# Designing a minibinder against a YCII-related protein

The target is a YCII-related domain-containing protein from Actinomycetes, and the sequence shown may be just one domain of it.

Target sequence: MKYMLLIRPDVDFDGPVPPDMLAATEAWVREMTERGVRLHGDAIRPADEGTGVSRRQGKVITTDGPYAEAKEQMGGYDMIECRDLDEAIEIASKHPVAQIGMVEIRPVWDLTQ

Starting binder, 66 residues: MSEEEEIDEVVDRILRRASDSPERVEQARRARAHFLEAVERGDPQLIGLALAAAYFLEGQVRRKRR

Predicted starting complex, target first:
């Protein structure tokens, strides 16, 4: 089953910060890639660099910055494939950002069945 | 802008806002050091992670000051 992990570090987090978050993230990426559960992923640039595009009555409309109330909530994503949600939770719980924010798990439609 | 110019600008913004915090100054210097290490490895994804980490630190500094 495929899941998208939405990596959401929290700039308001005031608890203990693990040392060396970058090295820990690199280690998680390596581990989950070697385990065969991580398909791909990337860091995402700051939300204020975002561009929204919509179309209304045939007219294309663009906006700058994050959609709606989003701040700098999403710093990256990872696509995973694993057995079930219990395995997805175990995978996500090991991500370093889970300690200073949230890793949101979103199931993806599996249309191969 | 080059990625090296970008990390320097992010670090400069952090330092201007948080120069009175030794912890934040050390975090900013470590962020630049991680970026340079990523460049030496020649790994574009690691460079992106290093930049993303620097932007997150800036976000923390901006939130605390406001």
């Amino acid at each position: 089953m495929k899941y998208m992990l939405l990596i959401r570090p929290d700039v308001d987090f005031d608890g203990p910060v693990p040392p060396d978050m970058l090295a820990a993230t690199e280690a998680w990426v390596r581990e989950m890639t070697e385990r065969g559960v991580r398909l791909h992923g990337d860091a995402i640039r700051p939300a204020d660099e975002g561009t929204g595009v919509s179309r209304r009555q045939g007219k294309v409309i663009t906006t700058d910055g994050p959609y709606a109330e989003a701040k700098e909530q999403m710093g990256g994503y990872d696509m995973i494939e694993c057995r079930d949600l219990d395995e997805a939770i175990e995978i996500a719980s090991k991500h370093p950002v889970a300690q200073i924010g949230m890793v949101e798990i979103r199931p993806v439609w599996d249309l191969t069945q | 802008m080059s990625e090296e110019e970008e990390i320097d600008e992010v670090v400069d913004r952090i330092l201007r806002r948080a120069s009175d915090s030794p912890e934040r100054v050390e975090q900013a210097r470590r962020a630049r050091a991680h970026f340079l290490e990523a460049v030496e490895r020649g790994d574009p994804q690691l460079i992106g992670l290093a930049l993303a980490a620097a932007y997150f630190l800036e976000g923390q500094v901006r939130r605390k000051r406001r």

The site spans a target helix carrying L22, T25 and E26, a stretch of strand and loop from P9 to D20, and a region from R38 to E49. The starting binder lays its third helix across this surface, with further contacts from its first two. All structures and binding outcomes here are computational predictions, and none has been measured.

Each step mutates the current lead, meaning the best design so far, and is compared with it.

## Step 1: L49M and F56Y

What follows from these two conservative mutations in helix 3?

Result: The pair is predicted to be tolerated, with little change, and the starting design remains the lead. M49 keeps leucine's contacts with target L22 and T25 and also reaches E26. Y56 still rests against target P9, D10, V11 and I100, adding a hydrogen bond to the D10 backbone. The extra contacts bring no evident benefit.

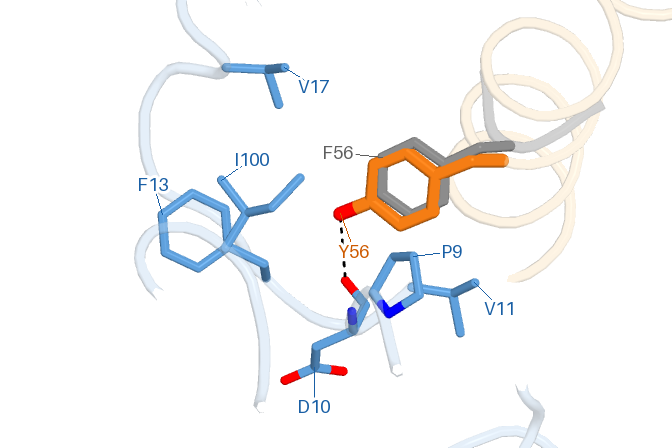
F56Y near target P9, D10, V11 and I100, with the old side chain gray, the new one orange and target residues blue. These views use one predicted model apiece and draw its polar contacts as dashes; the text follows the consensus of the predictions, so the two can differ.

## Step 2: E6K and R63Q

How does the binder fare with a charge reversed in helix 1 and another removed in helix 3?

Result: Predicted binding is far weaker, and the pair is dropped. Binder E6 had formed a salt bridge with target R45, and binder R63 with target D12. The variant cannot be placed reliably, but losing both bridges is a plausible cause.

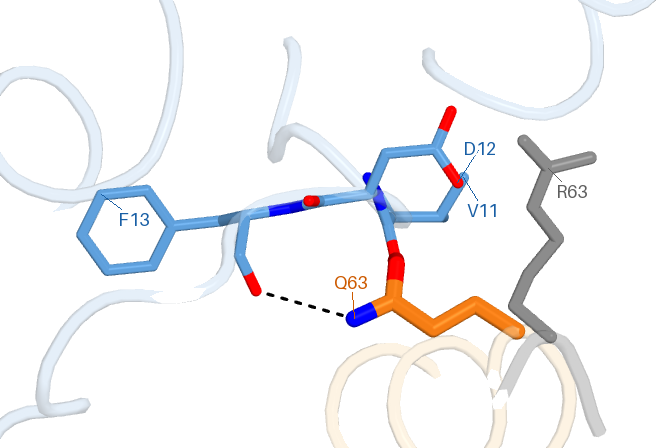
R63Q beside target V11, D12 and F13.

## Step 3: A53F and K64R

What happens with a phenylalanine in helix 3 and an arginine in the tail?

Result: Computed binding goes up, and this becomes the current lead. A53 had no lasting contact, whereas F53 nestles against target V17, M21 and L22. Position 64 gives up a marginal contact with target D14. Covering the hydrophobic patch is the likelier source of the gain, although neither mutation is tested alone.

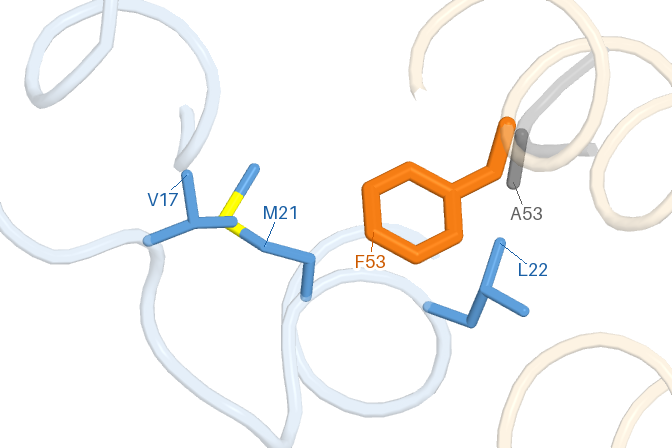
A53F with target V17, M21 and L22.

## Step 4: L46M and A52K

How do two longer side chains in helix 3 perform?

Result: The modelled interaction gets weaker, so neither is kept. M46 meets target E26 as leucine did. A52 only grazed target A43, while K52 presses against target G75, and binder L49 loses contact with target L22. The lysine may crowd the interface and displace the helix.

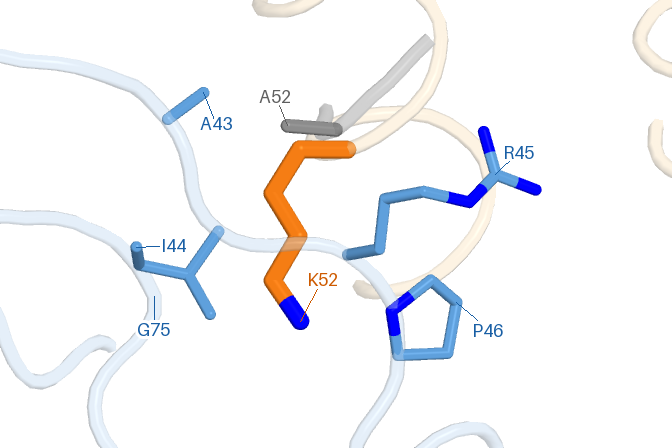
A52K near target A43, R45 and G75.

## Step 5: Q45E and L46N

What comes of an acid and an amide at the start of helix 3?

Result: The pair is predicted to be advantageous and joins the lead. Position 45 trades a hydrogen bond to target D42 for a salt bridge with target R38, while N46 stays against target E26. Elsewhere, binder R30 gains a hydrogen bond to the target P19 backbone and a salt bridge with D20. Better matching of polar groups probably helps, with the credit undivided between the mutations.

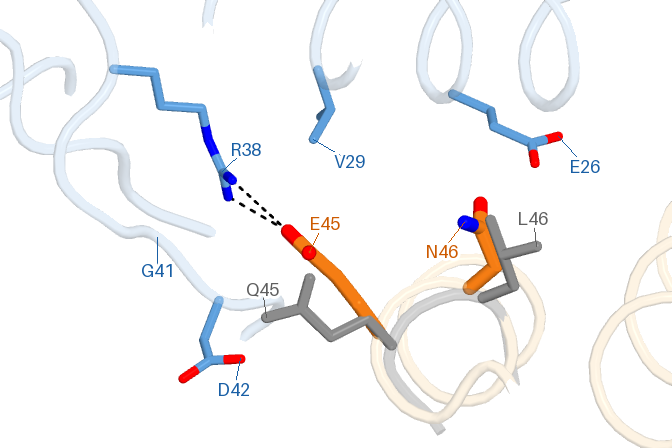
Q45E and L46N near target E26, R38 and D42.

## Step 6: E6K and E45D

What if one glutamate becomes lysine and another aspartate?

Result: Computed binding goes down sharply, leaving the lead unchanged. No dependable pose emerges. Lysine would put a positive charge beside target R45, and the shorter aspartate may struggle to reach target R38, so both salt bridges are at risk.

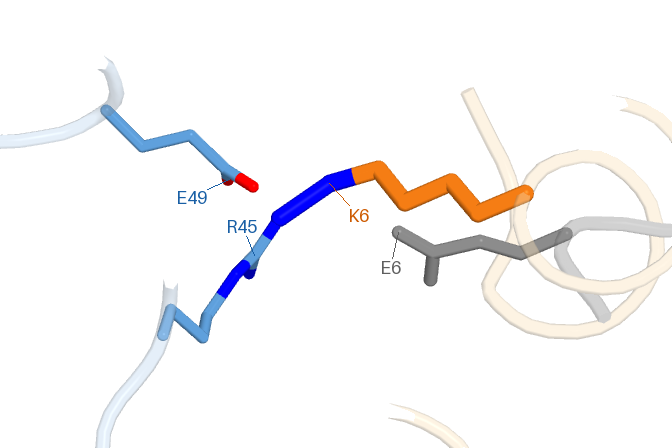
E6K with target R45 and E49.

## Step 7: H34K and F53L

What is the effect of replacing rings in helices 2 and 3?

Result: The variant is far inferior by the score and is set aside. K34 still meets target L22, but L53 retains only L22, giving up V17 and M21. Binder R30 also loses its hydrogen bond to target P19. Leucine appears too small to span the patch, and the lysine may add to the cost.

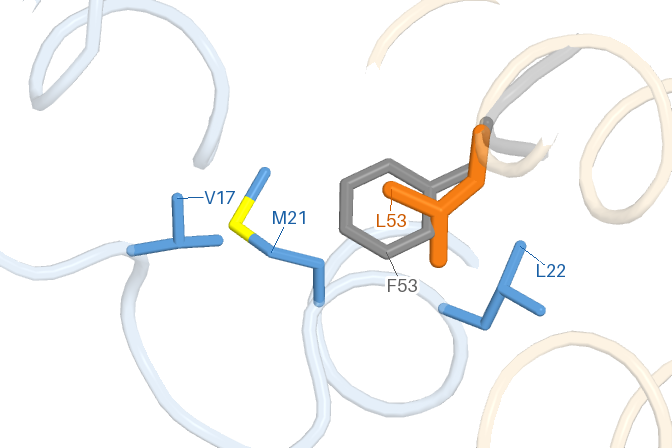
F53L with target V17, M21 and L22.

## Step 8: H34F and V39A

How does helix 2 respond to a phenylalanine and an alanine?

Result: Predicted binding is stronger, and both mutations are carried forward. Histidine touched target L22, whereas F34 lies against both L22 and E26. Position 39 has no regular target contact before or after. A nonpolar ring plausibly suits the leucine better, though an indirect effect of V39A remains possible.

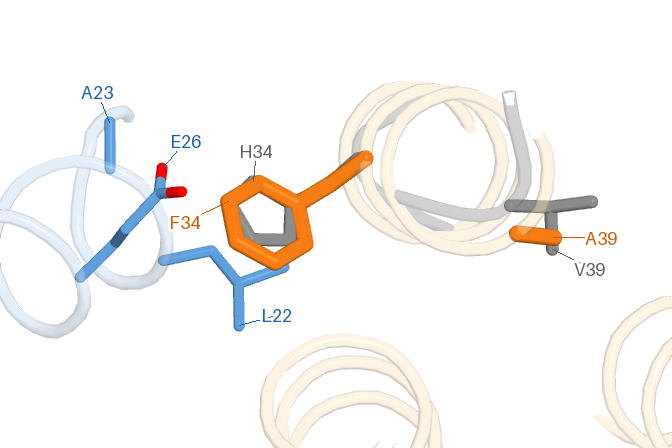
H34F and V39A, shown with target L22, A23 and E26.

## Step 9: E3D and L49K

What does a shorter acid in helix 1 do alongside a lysine in helix 3?

Result: Computed binding holds about level, and the lead stands. Position 3 stays out of steady contact. K49 keeps target T25, loses L22 and brings its charge near target R38. These changes look unfavorable, and the contacts do not explain why they cost so little.

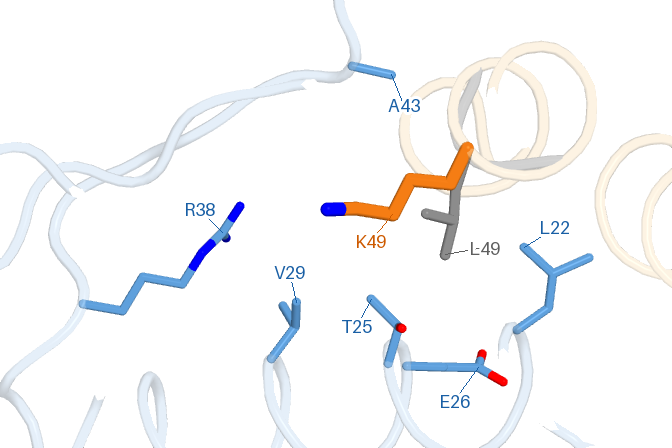
L49K near target L22, T25 and R38.

## Step 10: E6M and G59Y

How do a methionine in helix 1 and a tyrosine in helix 3 fare?

Result: The pair is predicted to be severely damaging and is discarded. M6 merely brushes target R45, where glutamate made a salt bridge. Y59, like glycine, skims target V11, and adds only a faint contact with Q73. The lost bridge may explain the drop, but so might the added bulk.

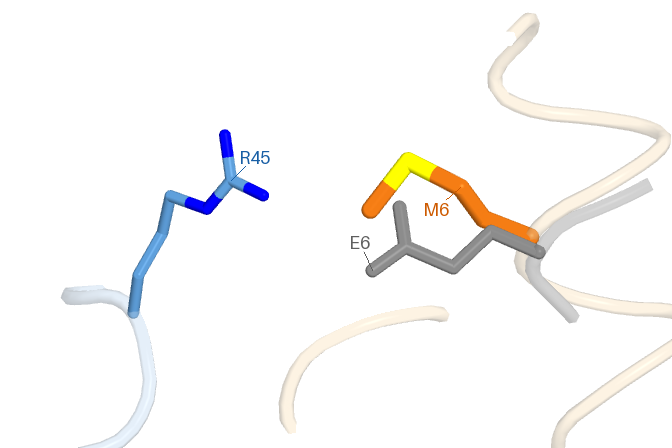
E6M beside target R45.

## Step 11: F34R and E45V

What happens when helix 2 gains a charge and helix 3 loses one?

Result: The modelled interaction gets much weaker, so the lead is retained. R34 touches target L22 and A23 instead of L22 and E26. V45 cannot pair with target R38 and makes no lasting contact, while binder L49 slips off target L22. Both packing and charge pairing seem to suffer.

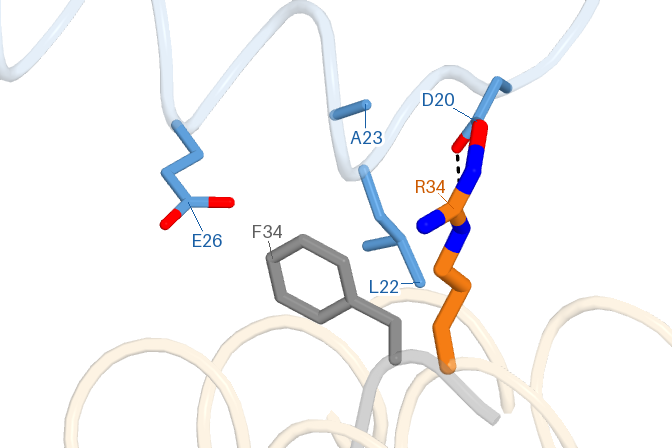
F34R near target D20, L22, A23 and E26.

## Step 12: E45D and Y55H

What follows from two smaller side chains in helix 3?

Result: Predicted binding is much weaker, and neither mutation is adopted. In the lead, E45 pairs with target R38 and Y55 leans on target P46, a typical partner for an aromatic ring. Either contact could suffer, but the variant's placement is too uncertain to tell.

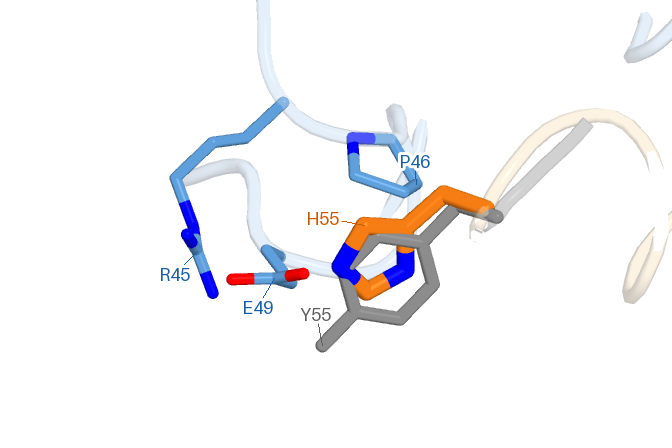
Y55H near target R45, P46 and E49.

## Step 13: G59I and R63K

How does the end of helix 3 take an isoleucine and a lysine?

Result: Computed binding falls steeply, and the lead stays. Again there is no trustworthy pose. Isoleucine may need more room than glycine leaves near target V11. Lysine preserves the charge at 63, but may not reproduce arginine's packing on V11 and pairing with target D12.

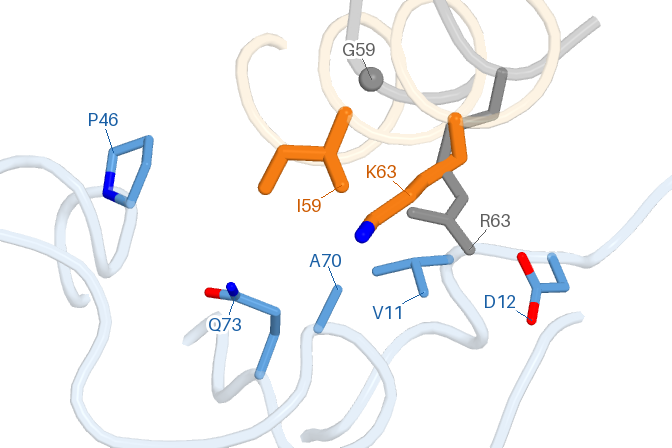
R63K and G59I near target V11, D12 and Q73.

## Step 14: F34P and F53H

What if these phenylalanines become proline and histidine?

Result: By the score the variant is greatly inferior, and it goes no further. P34 hardly reaches target L22, and proline can distort a helix. H53 keeps target M21 and L22 but loses V17. Hydrogen bonds from binder R30 to target P19 and binder N46 to target E26 also vanish. Easing the repulsion between binder D43 and target E26 apparently cannot compensate.

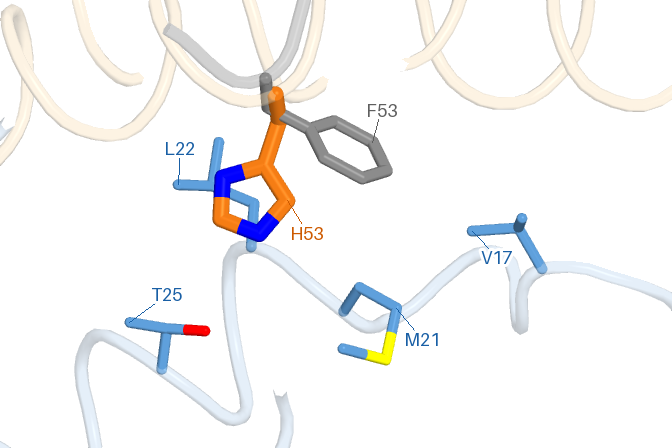
F53H near target V17, M21 and L22.

## Step 15: F34Y and D43Y

What do tyrosines in helix 2 and the following loop achieve?

Result: These mutations are predicted to be highly damaging and are not kept. F34 had rested on target L22 and E26, and D43 sat near the like charge of E26. Removing that repulsion looks helpful on paper, and without a credible pose the loss is unexplained.

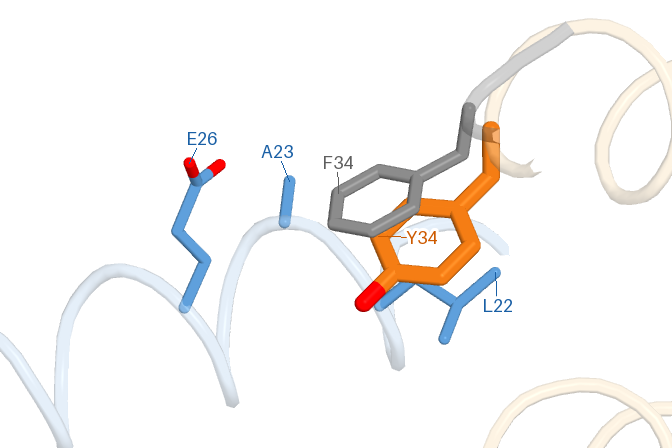
F34Y laid onto the earlier design's pose, with target L22, A23 and E26.

## Step 16: N46L and F53L

How do two leucines in helix 3 perform?

Result: Predicted binding is far weaker, and the lead is unchanged. L46 touches target E26 but cannot form asparagine's hydrogen bond. L53 again retains only target L22, and a new contact between binder L57 and target V17 does not make up the loss. The echo of step 7 suggests that phenylalanine matters here.

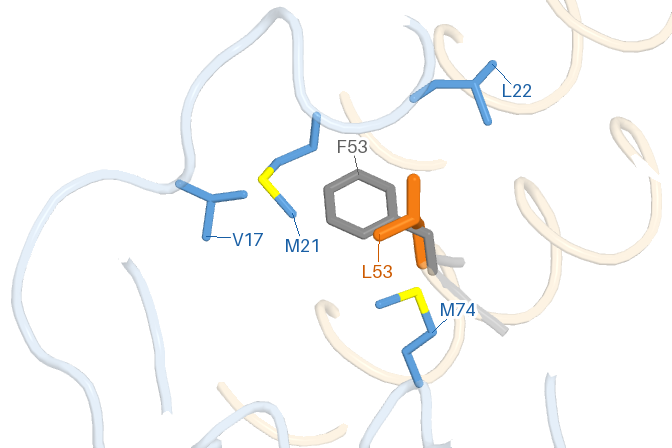
F53L near target V17, M21, L22 and M74.

## What the target wants from a binder

The best design comes from step 8 and carries H34F, V39A, Q45E, L46N, A53F and K64R. Its predicted binding is far stronger than the starting design's, and its interface is modelled with confidence.

Final binder: MSEEEEIDEVVDRILRRASDSPERVEQARRARAFFLEAAERGDPENIGLALAFAYFLEGQVRRRRR

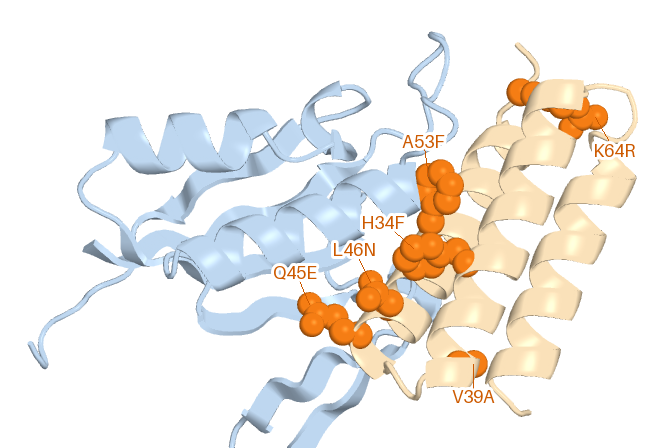
The final complex, with the target pale blue, the binder pale orange and side chains that differ from the start as orange spheres.

The predictions favor nonpolar rings around target L22: binder F53 spanning V17, M21 and L22, and F34 against L22 and E26. Binder Y55 covers target P46, and F56 sits among target P9, D10, V11 and I100, where tyrosine also appears acceptable. Position 49 is more forgiving, accepting leucine, methionine or lysine in the pairs tried.

They also favor complementary charges, with binder E6 facing target R45, E45 facing R38 and R63 facing D12. Binder R41 and N46 supply polar partners for target E26, while binder Q27, R30 and Q60 hydrogen-bond to the target backbone.

The predictions argue against removing or shortening those salt-bridging side chains, replacing either phenylalanine at 34 or 53 with the alternatives tried after it, shrinking Y55, or adding bulk at 52 or 59. Because every step pairs two mutations, each of these single-position preferences remains an inference.